Mutating a minibinder against an archaeal ArnR1-like protein

The target is an ArnR1-like winged helix-turn-helix domain-containing protein from Archaea.

Target sequence: MGRVAVRIRAPFGELLVEGESAEELLELLRGMPPQFMGEVASLISAKLAPPIKLKLQGIVEYTTEGPILVTGKDVTHYEAIGIILYASEGKACAPSKISRLLEASGIKSMVPARLNEMAKKGWVYKPDPAKGEWKLTVQGKRWIEETVIPKLQGE

Starting binder sequence: SYYDAEITAEDDSEEYKELFETWNELQDQLNAIDPNSPNYLENLRKFRDEIEKEIEELEKELETAPDPKKIVQRLVAKYTAVYLISLMIYALEN

The predicted pose of the binder on its target:
Amino acid sequence: MGRVAVRIRAPFGELLVEGESAEELLELLRGMPPQFMGEVASLISAKLAPPIKLKLQGIVEYTTEGPILVTGKDVTHYEAIGIILYASEGKACAPSKISRLLEASGIKSMVPARLNEMAKKGWVYKPDPAKGEWKLTVQGKRWIEETVIPKLQGE
Amino acid sequence: SYYDAEITAEDDSEEYKELFETWNELQDQLNAIDPNSPNYLENLRKFRDEIEKEIEELEKELETAPDPKKIVQRLVAKYTAVYLISLMIYALEN
Repeated sequence: MGRVAVRIRAPFGELLVEGESAEELLELLRGMPPQFMGEVASLISAKLAPPIKLKLQGIVEYTTEGPILVTGKDVTHYEAIGIILYASEGKACAPSKISRLLEASGIKSMVPARLNEMAKKGWVYKPDPAKGEWKLTVQGKRWIEETVIPKLQGE
Repeated sequence: SYYDAEITAEDDSEEYKELFETWNELQDQLNAIDPNSPNYLENLRKFRDEIEKEIEELEKELETAPDPKKIVQRLVAKYTAVYLISLMIYALEN
């Protein structure tokens, strides 16, 4: 009788479920709450937030009106909006403010449409639906930190 | 990627053929969902809902199955996919 295993991997670690049969695995899997790994991820991520300013060196310059992009590399409109929100350090931003900062960065974009598209990807959300202001989600912050910033800084 | 899952067995893959075929099909379907689509989160939710419905149907079928082996193997693969996709959805929402 051969052992069989399920392994689920995430940035915060992994879950290993092993058994001597598929029947044993099924019983273990039925017993797991569906949100278990996500709840663990939430607790760990809240404790490991890194400094933002060092990560944006060479990409963003802060002005009296807010952060503007100064990178010489090509960015998509999604990347540009994401960087502006990331550089705003958790302050929710209205589409009109994002548009002004992008224009100061030399970028013209249909910001409300891009924000709605980014929301469906899980990158942004409105913390207060009544205010029409937007923030990055945890996944949006990860996308900026792990994909966009490295692209702009050395590659 | 930062989120994935794997199913492995120590011996004869013939014994677990249904498990691996079902798992490979689910992985192909998940990989076909474009992570750059504006609808990515919605598409993940739809795929999870479809799998959950299939699980419900297989659990019912299992209650009366004279030979449950293939049904159990399909269920293991489908539960694994639901947990992976639920983790991906949770990460996108938070």

All structures and outcomes here are computed, and none has been confirmed by experiment.

1. Does mutating the binder's tyrosine 79 to arginine reduce its affinity for the target? No, predicted affinity stays about the same. From the third helix, Tyr79 rests against the target's Leu26, Leu29 and Arg30. Arginine keeps only Leu29 and brings a like charge near Arg30, while the binder's Ser1 gains contact with target Pro11. The ring appears dispensable, and the parent sequence stays.

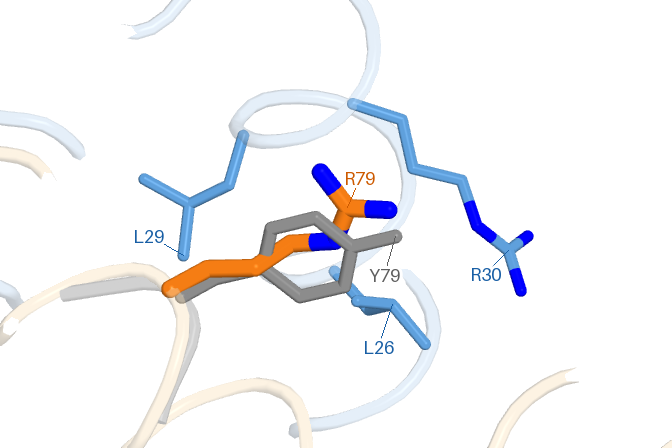
Tyrosine 79 to arginine, with the old side chain gray, the new one orange, and target Leu26, Leu29 and Arg30 blue. The close-ups each come from a single predicted structure, whose polar contacts are dashed; the text follows the consensus of the predictions, so the two can differ.

2. What's the verdict on aspartate 4 to asparagine, in the binder's first strand? Neutral, with predicted binding essentially unchanged. Asp4 forms a backbone hydrogen bond and a salt bridge with target Arg9. Asparagine keeps the backbone bond and replaces the bridge with a hydrogen bond, suggesting the charge is unnecessary. The mutation is not kept.

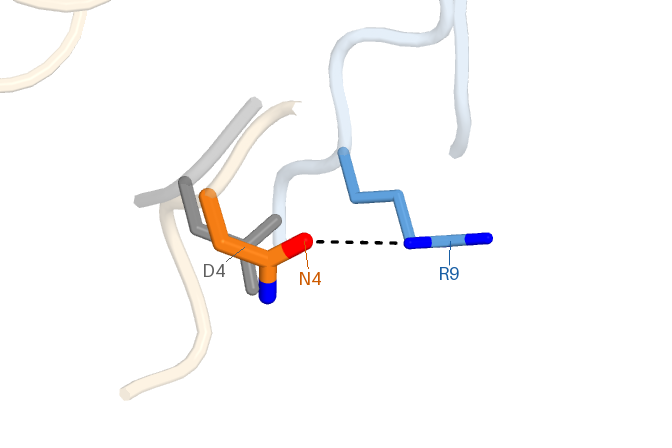
Aspartate 4 to asparagine, beside target Arg9.

3. How does tyrosine 83 to glutamine rate, in the binder's third helix? Beneficial, most likely, with stronger predicted binding. Tyr83 hydrogen-bonds to the backbone of target Leu29 and Met32 and touches both, along with Pro34. Glutamine gives up Leu29, still touches Met32 and Pro34, reaches Ile8 and bonds to the Pro33 backbone. Elsewhere, binder Asp4 loses its packing against target Arg9, and binder Tyr90 a hydrogen bond to target Ser42. A slimmer, flexible side chain may fit better between the target's strand and loop while still satisfying exposed backbone. This variant becomes the parent sequence.

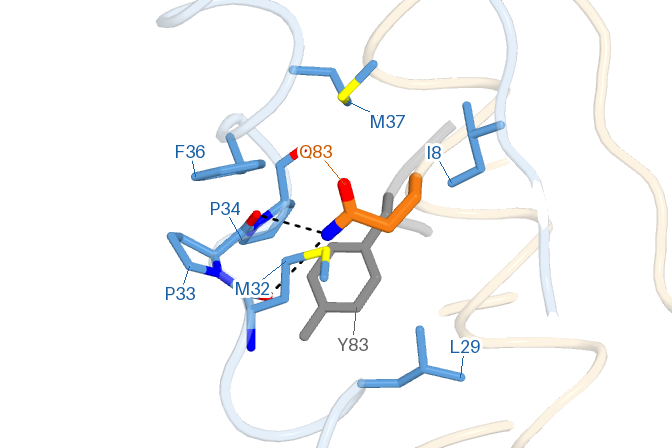
Tyrosine 83 to glutamine, among target Ile8, Leu29, Met32, Pro33 and Pro34.

4. Do serine 86 to alanine and tyrosine 90 to tryptophan, both in the binder's third helix, reduce affinity? No, they are predicted to raise it. Position 86 only grazes target Pro34 and Gln35, and as alanine also Gly38. Tryptophan keeps Tyr90's contacts with target Gly38, Ala41 and Ser42, extends to Ser45, and hydrogen-bonds to Ser42 itself where tyrosine bonded to its backbone. A broad ring plausibly suits these small residues, and alanine favors helices, but the two effects cannot be separated. Both mutations join the parent sequence.

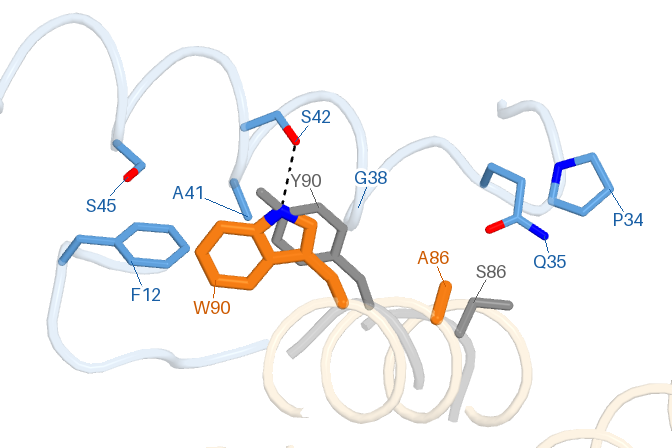
Serine 86 to alanine and tyrosine 90 to tryptophan, with target Pro34, Gly38, Ala41, Ser42 and Ser45.

5. What's the verdict on glutamate 10 to tryptophan, in the loop after the binder's first strand? Neutral in the prediction. Both residues lie against target Arg3 and pair with its backbone, so the extra bulk seems to add nothing. The parent sequence stands.

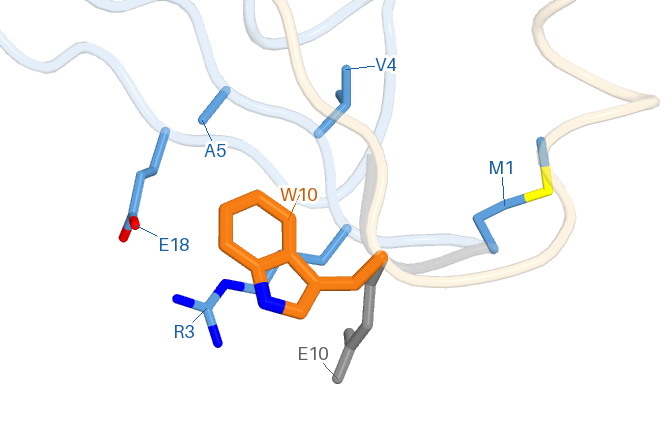
Glutamate 10 to tryptophan, near target Arg3.

6. How does the binder's aspartate 4 to serine rate? Neutral for predicted binding, most likely. The salt bridge to target Arg9 disappears but the backbone bond survives, as with asparagine, suggesting that strand pairing is what counts here. Asp4 stays.

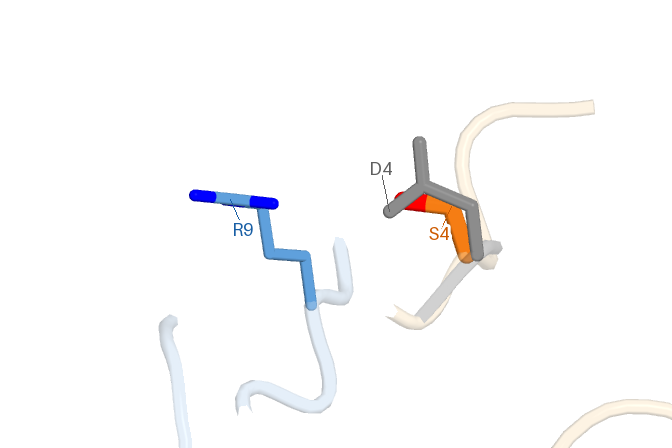
Aspartate 4 to serine, beside target Arg9.

7. Do tyrosine 2 to threonine, in the binder's opening loop, and glutamate 6 to alanine, in its strand, reduce affinity? No, the model leaves it about level. Threonine still touches target Pro11. Alanine loses Glu6's salt bridge to target Arg9 but keeps the backbone bond to Arg7. Binder Glu15 and Leu87 gain contacts with target Met1 and Ala10, respectively. Neither original side chain looks essential, and neither mutation is kept.

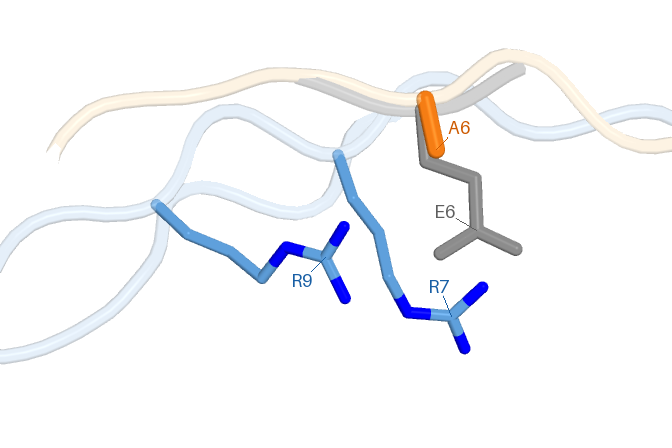
Glutamate 6 to alanine, with target Arg7 and Arg9.

8. What's the verdict on valine 76 to lysine, in the binder's third helix? Strongly unfavorable, with far weaker predicted binding. Val76 nestles among target Ala22, Leu25, Leu26 and Leu29. The variant cannot be placed reliably on the target, so its contacts are unknown, but forcing a long, charged side chain into this hydrophobic patch is a likely cause. Val76 stays.

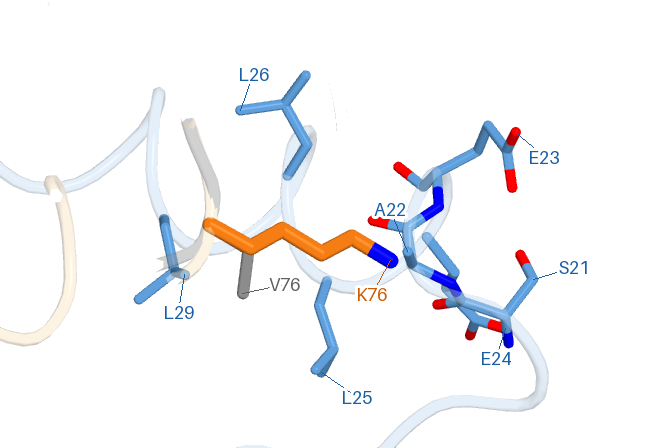
Valine 76 to lysine, laid onto the parent sequence's pose, with target Ala22, Leu25, Leu26 and Leu29.

9. How do glutamate 10 to glutamine and leucine 62 to glutamine rate as changes to the binder? Neutral, most likely, with similar predicted binding. Gln10 preserves the packing and backbone bond with target Arg3. In the second helix, Leu62 only skims target Leu26 and Arg30, whereas glutamine hydrogen-bonds to Arg30. That bond may do little more than replace one with water. Neither mutation is carried forward.

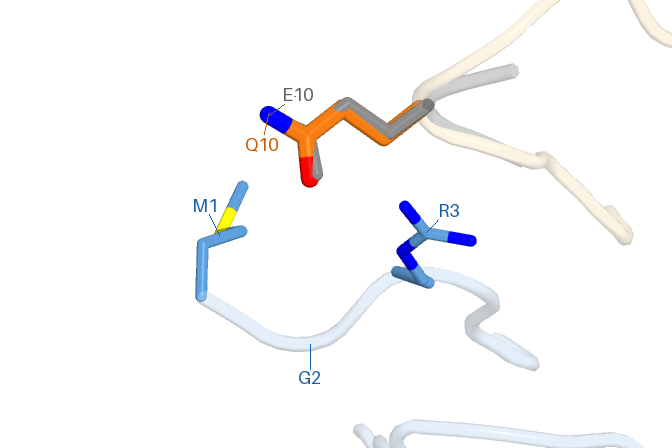
Glutamate 10 to glutamine, with target Met1, Gly2 and Arg3.

10. Does the binder's glutamate 10 to aspartate reduce affinity? No, predicted affinity holds roughly steady. Aspartate keeps the interactions with target Arg3 and also touches Gly2, while binder Tyr16 loses its hydrogen bond to the Gly2 backbone. Every residue tried at position 10 pairs with the Arg3 backbone, which probably explains the tolerance. Glu10 stays.

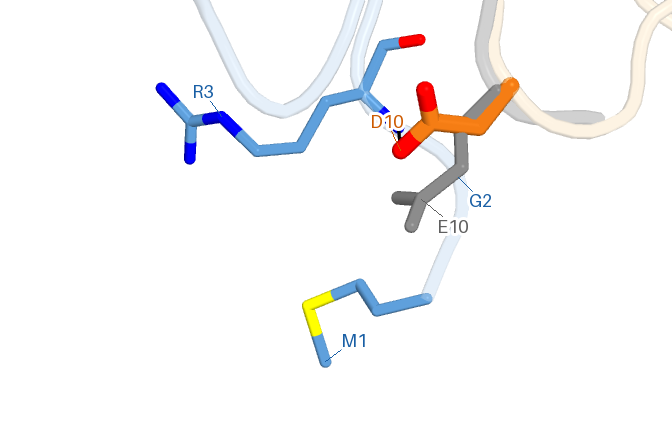
Glutamate 10 to aspartate, near target Gly2 and Arg3.

11. What's the verdict on alanine 5 to aspartate, in the binder's strand? Very unfavorable, as predicted binding falls sharply. Both residues touch target Ile8, and binder Leu84 replaces Gln83 against that residue. These small shifts hardly explain so large a loss. More plausibly, aspartate buries a charge against a hydrophobic side chain, and it is also a poor strand former. Ala5 stays.

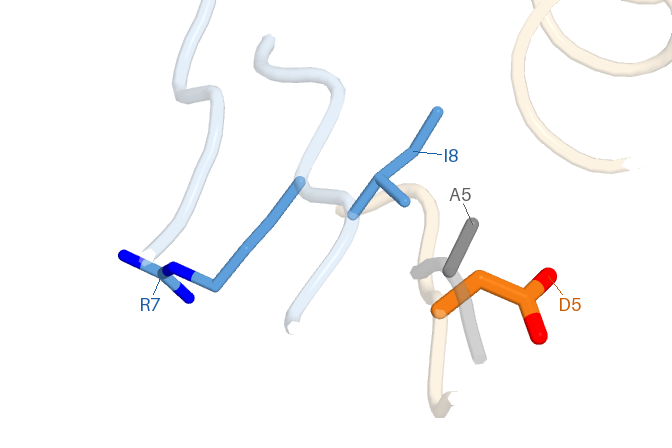
Alanine 5 to aspartate, with target Arg7 and Ile8.

12. How do valine 82 to methionine and tryptophan 90 to tyrosine rate, in the binder's third helix? Harmful, most likely, with weaker predicted binding. Val82 touches target Pro34, whereas methionine finds no lasting partner. Tyrosine keeps the packing at target Gly38, Ala41 and Ser42 and a hydrogen bond to Ser42, but falls short of Ser45. Binder Gln83 loses the packing and backbone bond it has with target Met37 in the parent sequence, though binder Asp4 regains packing against target Arg9. Reduced coverage could explain the decline, and either mutation could be responsible. Both are dropped.

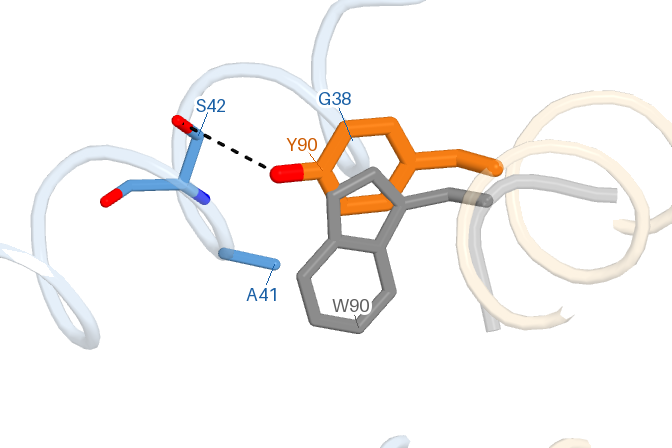
Tryptophan 90 to tyrosine, with the old binder laid onto the new pose, beside target Gly38, Ala41 and Ser42.

13. Do isoleucine 7 to valine, in the binder's strand, and leucine 87 to phenylalanine, in its third helix, reduce affinity? Yes, they are predicted to reduce it. Ile7 sits against target Val6, which valine merely brushes. Phenylalanine adds target Ala10, Gly38 and Ala41 to Leu87's partners, Phe12 and Met37. However, binder Tyr3, Val82 and Gln83 lose contact with target Ala10, Pro34 and Ile8, respectively, although Gln83 gains a bond to the Met32 backbone. The ring may crowd its neighbors, or valine may leave a gap. The parent sequence stands.

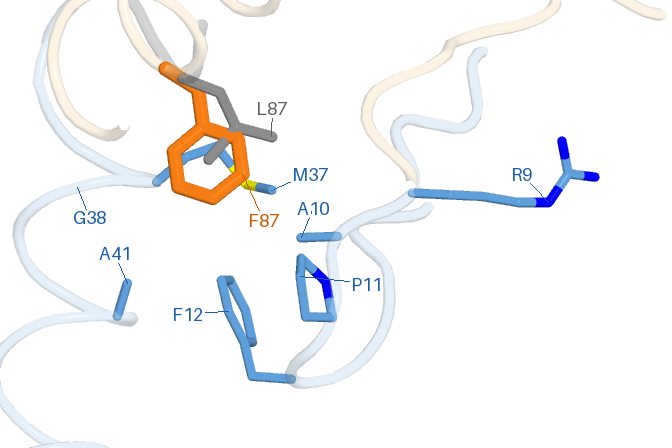
Leucine 87 to phenylalanine, among target Ala10, Phe12, Met37, Gly38 and Ala41.

14. What's the verdict on arginine 48 to asparagine, in the binder's second helix, together with valine 76 to phenylalanine? Unfavorable, with weaker predicted binding. Position 48 loses its faint contact with target Gln35. Phe76 keeps target Ala22, Leu25 and Leu29, leaves Leu26 and reaches Val4 and Val6. Meanwhile binder Ile7 and Thr80 lose target Val6, and binder Gln83 loses target Ile8. The ring may be too large for valine's space, though its effect is not isolated. Neither mutation is kept.

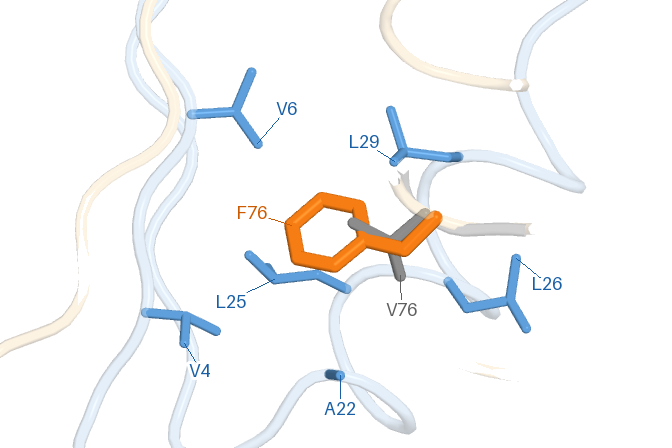
Valine 76 to phenylalanine, among target Val4, Val6, Ala22, Leu25, Leu26 and Leu29.

15. How does the binder's glutamate 6 to methionine rate? Neutral in the model, most likely. Like alanine, methionine gives up the salt bridge to target Arg9 and keeps the backbone bond to Arg7, so the bridge appears to contribute little. Glu6 stays.

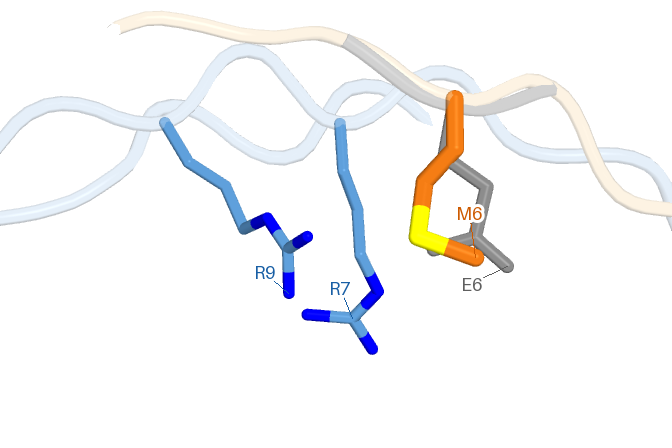
Glutamate 6 to methionine, with target Arg7 and Arg9.

16. Does threonine 8 to histidine, in the binder's strand, reduce affinity? No, the prediction hardly moves. Either residue pairs with the backbone of target Ala5, and the side chain probably points away from the packed core. Thr8 stays.

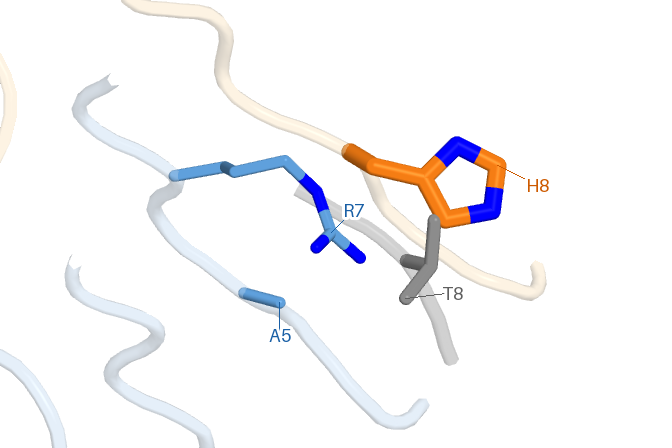
Threonine 8 to histidine, near target Ala5 and Arg7.

17. What's the verdict on the binder's tyrosine 2 to proline with aspartate 4 to serine? Neutral, with predicted binding much as before. Proline maintains the contact with target Pro11, and serine again loses the salt bridge to target Arg9 while keeping the backbone bond. Both positions seem permissive, and the parent sequence stands.

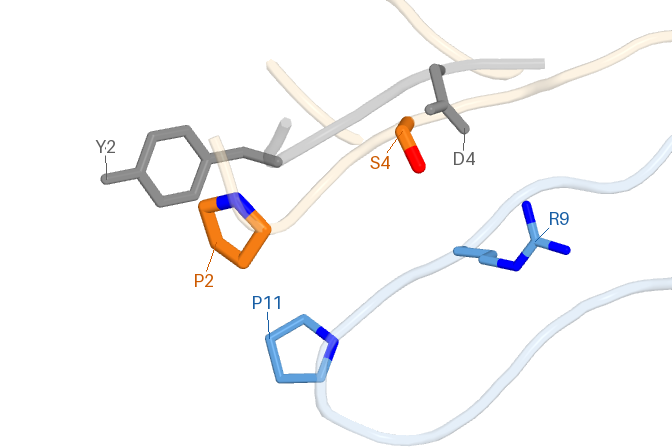
Tyrosine 2 to proline and aspartate 4 to serine, with target Arg9 and Pro11.

The best design is variant 4, carrying tyrosine 83 to glutamine, serine 86 to alanine and tyrosine 90 to tryptophan. Its interface is confidently modelled, and its predicted binding is far better than the starting binder's.

Final binder sequence: SYYDAEITAEDDSEEYKELFETWNELQDQLNAIDPNSPNYLENLRKFRDEIEKEIEELEKELETAPDPKKIVQRLVAKYTAVQLIALMIWALEN

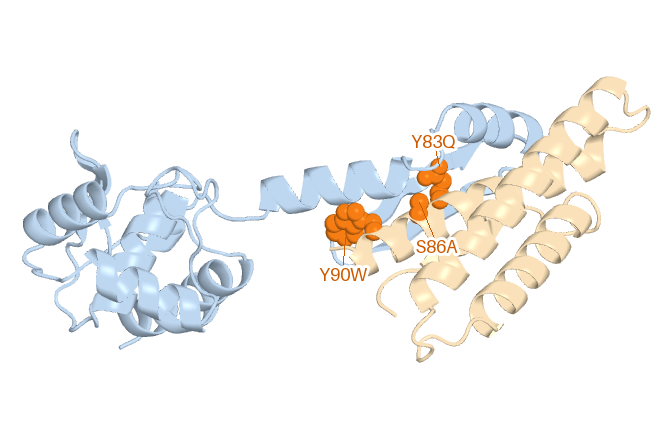
The final complex, with the target pale blue, the binder pale orange and the mutated side chains as orange spheres.

The predictions favor a binder that pairs a strand with the target's Arg3 to Arg9 and lays a helix along the neighboring hydrophobic surface. Binder positions 4, 6, 8 and 10 supply backbone hydrogen bonds and accept varied side chains, and neither salt bridge to target Arg9 seems needed alone. Position 5 favors small, nonpolar alanine against target Ile8, and position 76 compact, hydrophobic valine among the target's leucines.

Further along the binder's helix, the predictions favor glutamine at 83, bonding to target backbone, and tryptophan at 90, covering the target from Gly38 to Ser45, paired with alanine at 86. Binder Ile7, Val82 and Leu87 are safest retained, though each was changed only alongside another mutation. Above all, avoid aspartate at 5 and lysine at 76, which put charge against hydrophobic target residues, and be wary of bulky rings at 76 and 87.